Fitting a minibinder to an NTF2 family protein

A methionine on a loop lies at the center of this site, between a helix and the strands of a sheet. It belongs to our target, a nuclear transport factor 2 family protein from Nocardioidaceae, whose sequence here may be a single domain.

Target: MTDIEALTARLQRLEDIEAARNMHHVYAEILEEPNAKTVGQLFADDGVLRTPMGDFVGRDDIEGFYAMAFEADTSVKQHLIVNPKVISAEPGLVRLQSYFLYLGRGDDASVIGWGTYDDLIDVSGPDPLFREKTIGIIVGTTLEAGWKKVVQ

Starting 94-residue minibinder: DREDDDRDDRRILLQALFFLFQHAPNNEDLRSQLFAVFKILRRGDEESFREAIRRMMRVADEFADDDEDLSDDEREEIDEARRRLRRIERRRER

The two are predicted to dock like this:
Amino acid sequence: MTDIEALTARLQRLEDIEAARNMHHVYAEILEEPNAKTVGQLFADDGVLRTPMGDFVGRDDIEGFYAMAFEADTSVKQHLIVNPKVISAEPGLVRLQSYFLYLGRGDDASVIGWGTYDDLIDVSGPDPLFREKTIGIIVGTTLEAGWKKVVQ
Amino acid sequence: DREDDDRDDRRILLQALFFLFQHAPNNEDLRSQLFAVFKILRRGDEESFREAIRRMMRVADEFADDDEDLSDDEREEIDEARRRLRRIERRRER
Repeated sequence: MTDIEALTARLQRLEDIEAARNMHHVYAEILEEPNAKTVGQLFADDGVLRTPMGDFVGRDDIEGFYAMAFEADTSVKQHLIVNPKVISAEPGLVRLQSYFLYLGRGDDASVIGWGTYDDLIDVSGPDPLFREKTIGIIVGTTLEAGWKKVVQ
Repeated sequence: DREDDDRDDRRILLQALFFLFQHAPNNEDLRSQLFAVFKILRRGDEESFREAIRRMMRVADEFADDDEDLSDDEREEIDEARRRLRRIERRRER
């Protein structure tokens, strides 16, 4: 039997991890009806988004990225965020690494791709917030093209 | 309509920007130039848009360097992006 402090710490850790995992569901849902301001509100005021294009610091920069990304690609996409691994869980602060899969329908082609998220999530407040989100896109293609190599 | 054309032009520029990022070499200078274009585009005014086009064309020219490890297909896609950007630039100068 552990003392009350040890049990409280274990419960807090589990609650923090569950809140962080739920953030993936919230994020994916928002991407189904893309709105840059709504996505930006998932980040802390001084949050950081790291992408292959570069880093965006603060909500205004982050909203700018999502607004331009949504403008560039108007296909309807479904994001599936899977296999979250807890990298660290300090009181109120959880780091998760995960994969994502997206499936989309465009005017001319169906799209598919997958990549990675590395998320540092502040769960100390009433609603979780991304402190840092790192997005990797490992592969992306259309269903027509597939991941084929150059033809012989 | 001018408003539809402007929206299409901006979308084309953004598509070219994301395309060049996907095909950027491991050259921090070129990536930094592309990121600068992204930041210029957030300003949203016509002068910034024209500057973004000019910078994008310069970056695309640097991608055409024979020392780049680019396939023939990748090179043709870059040339197509350059052609689209030139059409936008000419249209907006009128």

All structures and shifts in binding here come from computation, not experiment. A script changes binder residues to make each variant, which is compared with the incumbent, the best design so far.

Problem: Binder F38, on helix 2, nestles among target M53, F56, F65 and M68. What does F38→W do?

Solution: It is predicted to be harmful. Tryptophan keeps those neighbors and adds target G64, so the larger ring may crowd this hydrophobic patch.

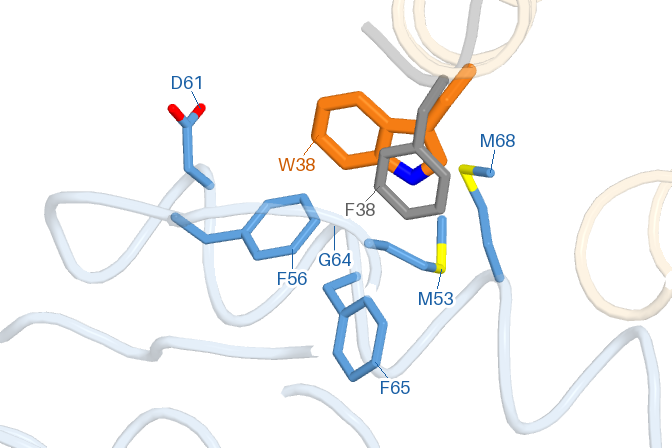
F38→W (old side chain gray, new orange) among target M53, F56, F65 and M68 (blue). Each close-up shows one of several predicted models, with close polar atoms joined by dashes; the text goes by what most predictions agree on, which may be fewer bonds.

Problem: What about F38→L against the same patch?

Solution: Predicted binding is sharply reduced, and no reliable pose emerges. The starting interface may be too sparse to spare the ring's packing.

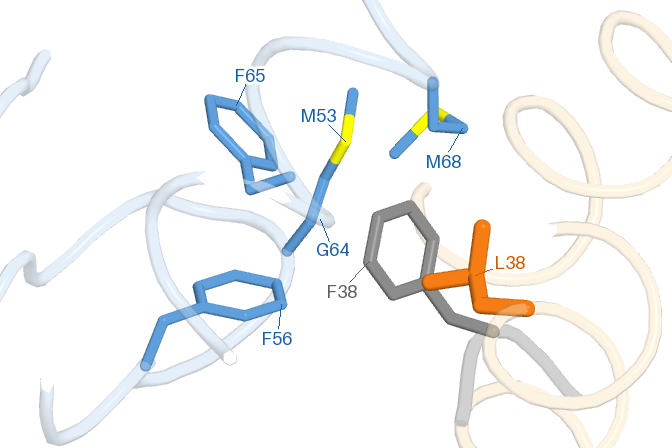
F38→L with target M53, F56, F65 and M68.

Problem: Binder R10, on helix 1, forms a salt bridge with target E71. How does R10→L fare?

Solution: It is predicted to be harmless, with no gain. Leucine only grazes the glutamate, but binder R7 takes over the bridge, probably compensating.

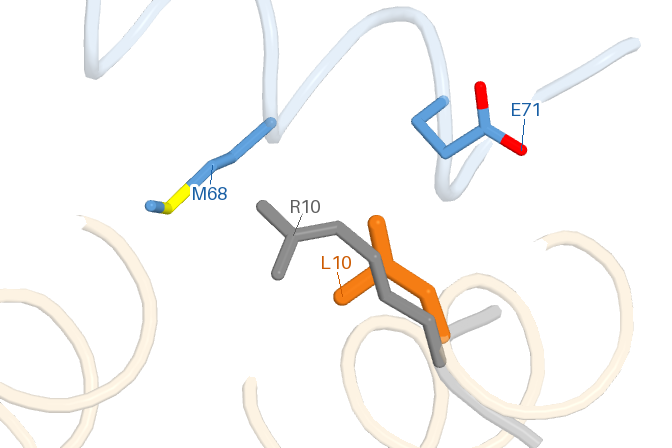
R10→L beside target M68 and E71.

Problem: Binder F21 touches target M53, F35 rests against target G54 and F56, and S71 and E74 have no lasting contacts. What follows from F21→L + F35→G + S71→T + E74→N?

Solution: Predicted binding is improved, making this the incumbent. The pose shifts: L21 meets target P52, M53 and I137, while N74 hydrogen-bonds to the backbone of target G146 and K148. G35 and T71 make only glancing contact. Smaller side chains may let the binder settle across a wider surface, though no change can be credited alone.

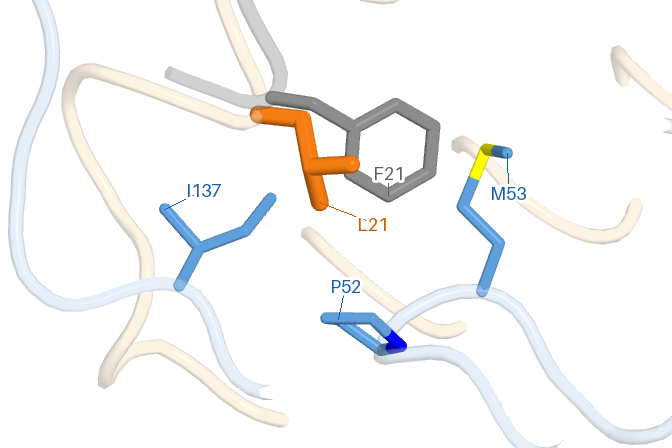
F21→L near target P52, M53 and I137, with the old binder laid onto the new pose.

Problem: Binder L14 lies against target M68, E71 and A72, Q22 touches target G140, L34 brushes target M53, and F38 occupies its patch. How does L14→N + Q22→P + L34→Y + F38→Q compare?

Solution: It is far inferior by the score, with no dependable pose. Polar amides replace two greasy contacts and proline enters a helix; any of these could be responsible.

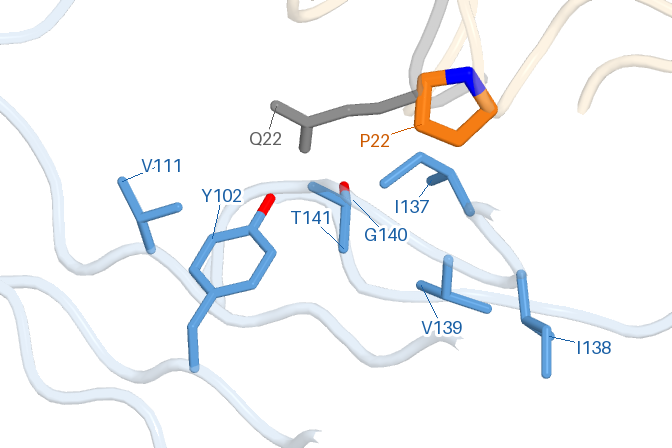
Q22→P near target Y102, G140 and T141.

Problem: Binder F18 contacts target M53, F65, A69 and A72, beside L14 on the target helix. D69 meets target K148, K149 and V151, and F63 holds no contact. What about L14→I + F18→Y + F63→L + D69→T?

Solution: The calculation strongly disfavors it. Y18 retains only target M53, I14 loses target E71, and T69 gives up a backbone hydrogen bond to target K149. A hydroxyl may sit badly in the nonpolar surroundings of position 18, but the losses are entangled.

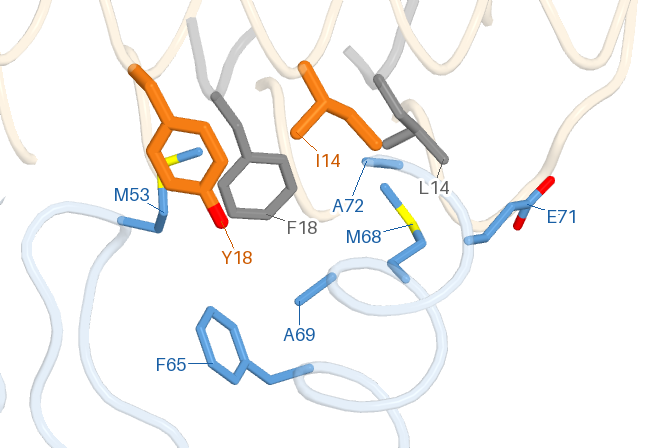
F18→Y + L14→I near target M53, F65, M68 and A72.

Problem: Binder L20 has no regular partner, and D73 leans on target A145. What comes of L20→I + D73→G?

Solution: The pair is predicted to be helpful and is carried forward. I20 makes no lasting contact and G73 hardly any, but binder T71 gains a hydrogen bond to the backbone of target A145, while N74 loses one to target K148. Removing the aspartate may let the neighboring loops fit differently.

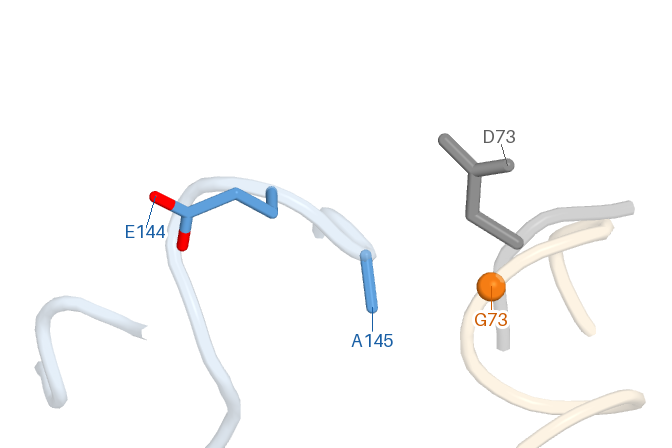
D73→G beside target E144 and A145.

Problem: Binder Q22 now hydrogen-bonds to target Y102 and pairs backbones with target G140. What is the effect of Q22→N?

Solution: The calculation favors it, giving a new incumbent. Asparagine keeps the backbone pairing and drops the tyrosine bond. The contacts do not explain the gain.

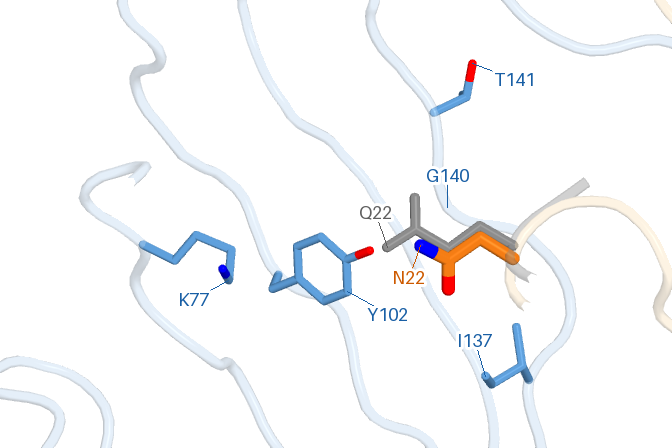
Q22→N near target Y102, I137 and G140.

Problem: Binder K39, on helix 2, has no consistent target contact. What happens with K39→R?

Solution: Predicted binding is essentially unchanged, so the incumbent stays. Arginine touches target F56, hydrogen-bonds to the backbone of D55 and forms a salt bridge with D61. Shedding water from these charged groups may cancel the benefit.

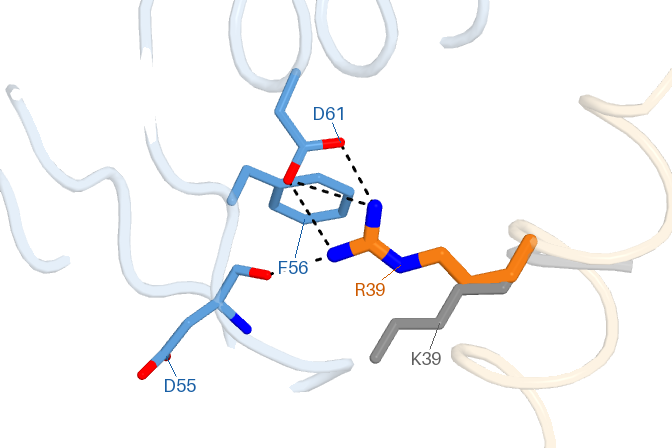
K39→R with target D55, F56 and D61.

Problem: Binder L21 sits among target P52, M53 and I137, N22 pairs with target G140, R31 touches target P52, and E68 has no partner. How does L21→K + N22→I + R31→K + E68→R fare?

Solution: It is predicted to be very harmful. K21 loses target I137, the backbone pairing goes, and binder T71 releases target A145 and W147. A charge among nonpolar residues is one plausible cause.

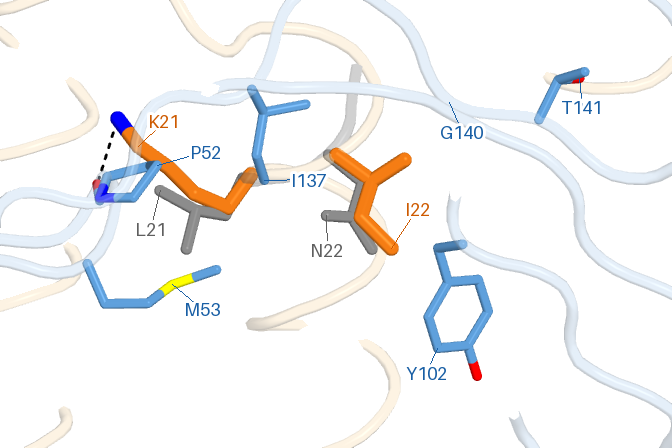
L21→K + N22→I near target P52, M53, I137 and G140.

Problem: What does L21→R do alone, amid target P52, M53 and I137?

Solution: Predicted binding is reduced. Arginine reaches the same residues, but neighboring binder N22 loses its backbone bond to target G140. A long, charged side chain probably fits less well here than compact leucine.

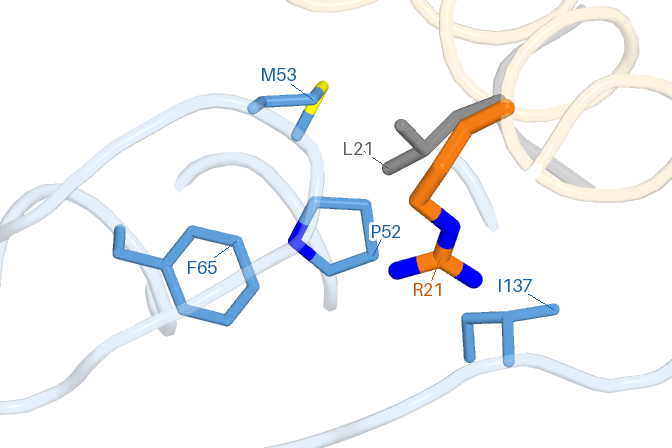
L21→R among target P52, M53 and I137.

Problem: Binder R31 rests on target P52, while D1, D5 and K39 lack steady partners. What about D1→S + D5→Q + R31→P + K39→R?

Solution: This variant is superior by the score and takes over. S1 and Q5 stay out of the interface, P31 and binder P25 meet target P52, and R39 again engages target D55, F56 and D61. Since K39→R alone is neutral, the gain probably involves the other changes, perhaps proline stiffening helix 2 or less negative charge facing an acidic target.

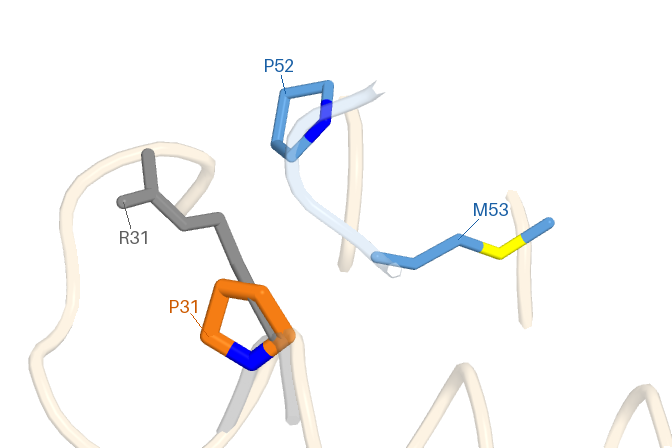
R31→P beside target P52 and M53.

Problem: Binder L14 and Q15 grip the target helix, Q15 bonding to the backbone of target A72. R39 bridges to target D61, and E77 skims target T142 and A145. What results from L14→A + Q15→Y + R39→T + E77→M?

Solution: Predicted binding is greatly reduced. The pose moves, A14 loses target E71, Y15 lacks the hydrogen bond, and T39 detaches. M77 meets target T142, apparently too little to offset loosening both helices.

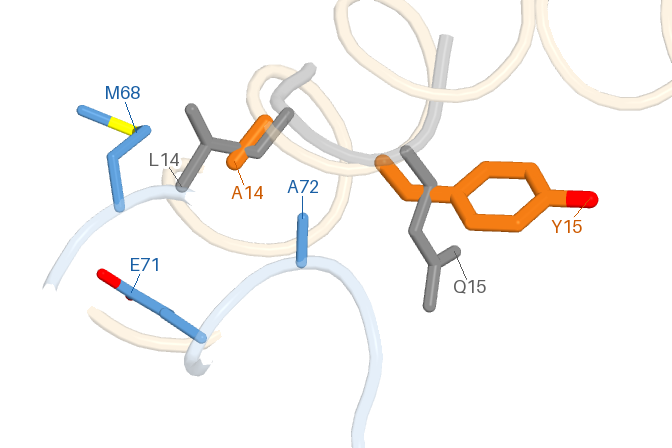
L14→A + Q15→Y near target M68, E71 and A72.

Problem: Binder F38 still contacts target M53, F56, F65 and M68, and E93 has no partner. How does F38→L + E93→N compare?

Solution: The pair is predicted to be harmless, but the incumbent stands. L38 keeps target F56 and M68, binder L34 covers target M53, and N93 stays unengaged. Leucine is very costly in the starting design, so the broader interface probably cushions it now.

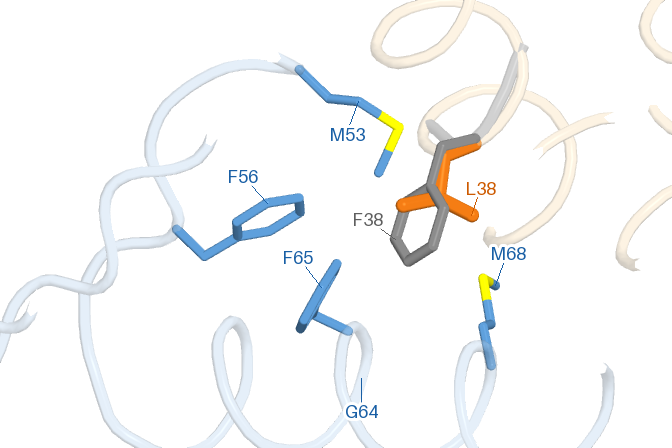
F38→L among target M53, F56, F65 and M68.

Problem: Binder L34 and G35 brush target M53, F38 fills its patch, and T71 holds target A145 and W147. What about L34→F + G35→I + F38→V + T71→M?

Solution: It is heavily disfavored by the calculation, which finds no trustworthy pose. Bulk at 34 and 35 may push helix 2 away, valine may be too short, and methionine lacks threonine's hydroxyl.

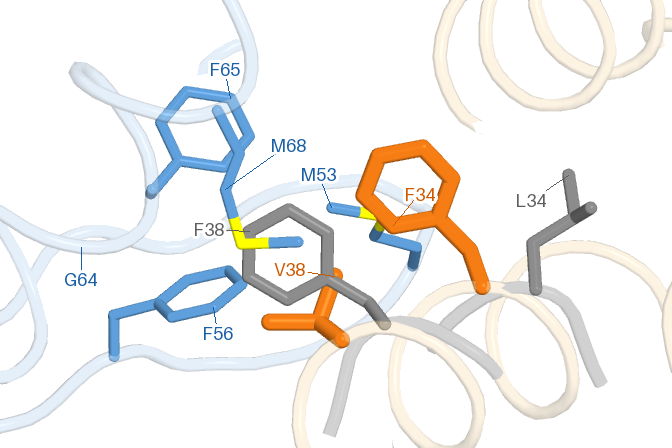
F38→V + L34→F near target M53, F56 and M68, with the variant laid onto the earlier design's pose.

Problem: Binder F18 spans target M53, F65, M68, A69 and A72, and N22 pairs with target G140. What does F18→Y + N22→V do?

Solution: It is inferior by the score. V22 preserves the pairing and adds target I137, whereas Y18 keeps only target A69 and A72. Tyrosine again sheds contacts, making it the likelier, though unproven, cause.

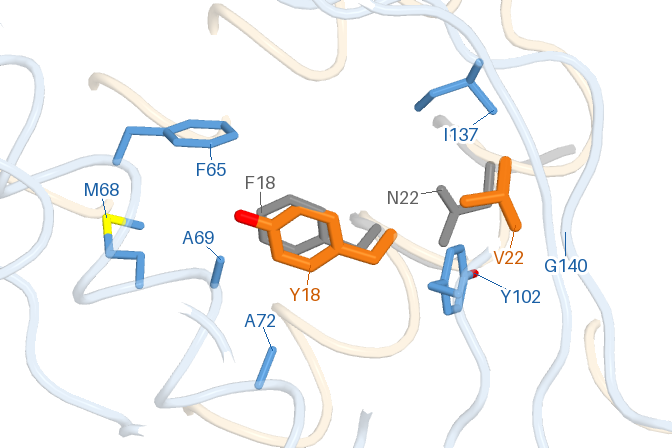
F18→Y + N22→V near target F65, A69, A72 and G140.

Problem: Binder D8, early in helix 1, has no stable target contact. What follows from D8→R?

Solution: Predicted binding is about unchanged, and the change is not kept. Arginine finds no partner either, probably explaining the indifference.

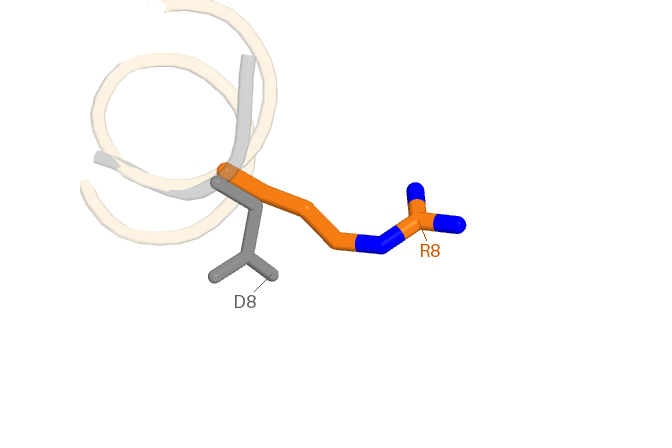
D8→R, with no target residue close enough to draw.

Problem: Binder G35 grazes target M53, R39 bridges to target D61, L41 touches target M68, and T71 holds target A145 and W147. How does G35→A + R39→T + L41→M + T71→S fare?

Solution: It is predicted to be severely harmful. M41 keeps its partner, but T39 loses contact and S71 retains only the bond to target A145. A35 meets target M53 as binder L17 and F18 leave it, hinting that even a methyl here disturbs the fit, though the causes are inseparable.

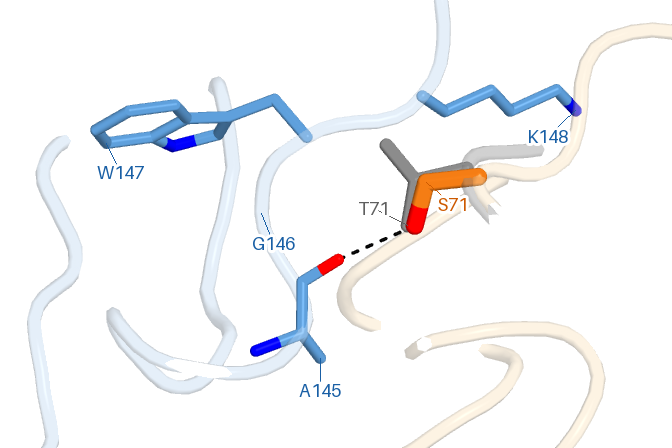
T71→S beside target A145, G146, W147 and K148.

The best design is the incumbent that emerges from D1→S + D5→Q + R31→P + K39→R. Its modelled interface is confident, and its predicted binding is far better than the start's.

Final design: SREDQDRDDRRILLQALFFILNHAPNNEDLPSQLGAVFRILRRGDEESFREAIRRMMRVADEFADDDEDLTDGNREEIDEARRRLRRIERRRER

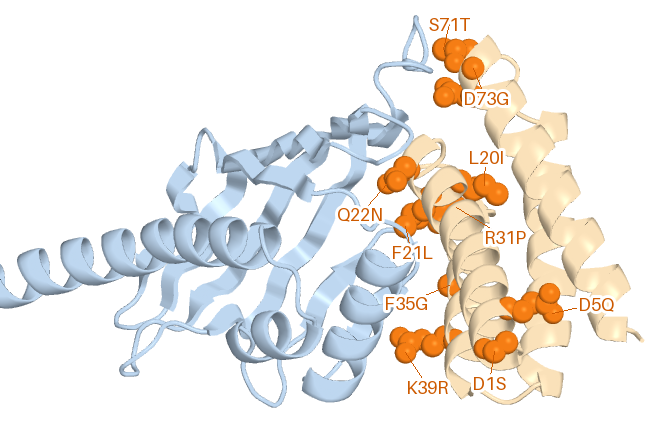
The final complex, target pale blue and binder pale orange, with side chains that differ from the start as orange spheres.

The predictions favor a hydrophobic center around target M53, F65 and M68, covered by binder L14, F18 and F38, with L21 extending toward target P52 and I137. Leucine can serve at 38, but only in the broader interface. At the rim they favor asparagine over glutamine at 22, pairing backbones with target G140. The best design also has glycine at 35, threonine at 71 against target A145 and W147, and arginines at 39 and 42 facing target D61, though none is shown to help alone.

The predictions argue against tryptophan at 38, charge at 21 and, less certainly, tyrosine at 18 or bulk at 35. They favor a snug nonpolar fit, and an extra salt bridge alone brings no computed gain.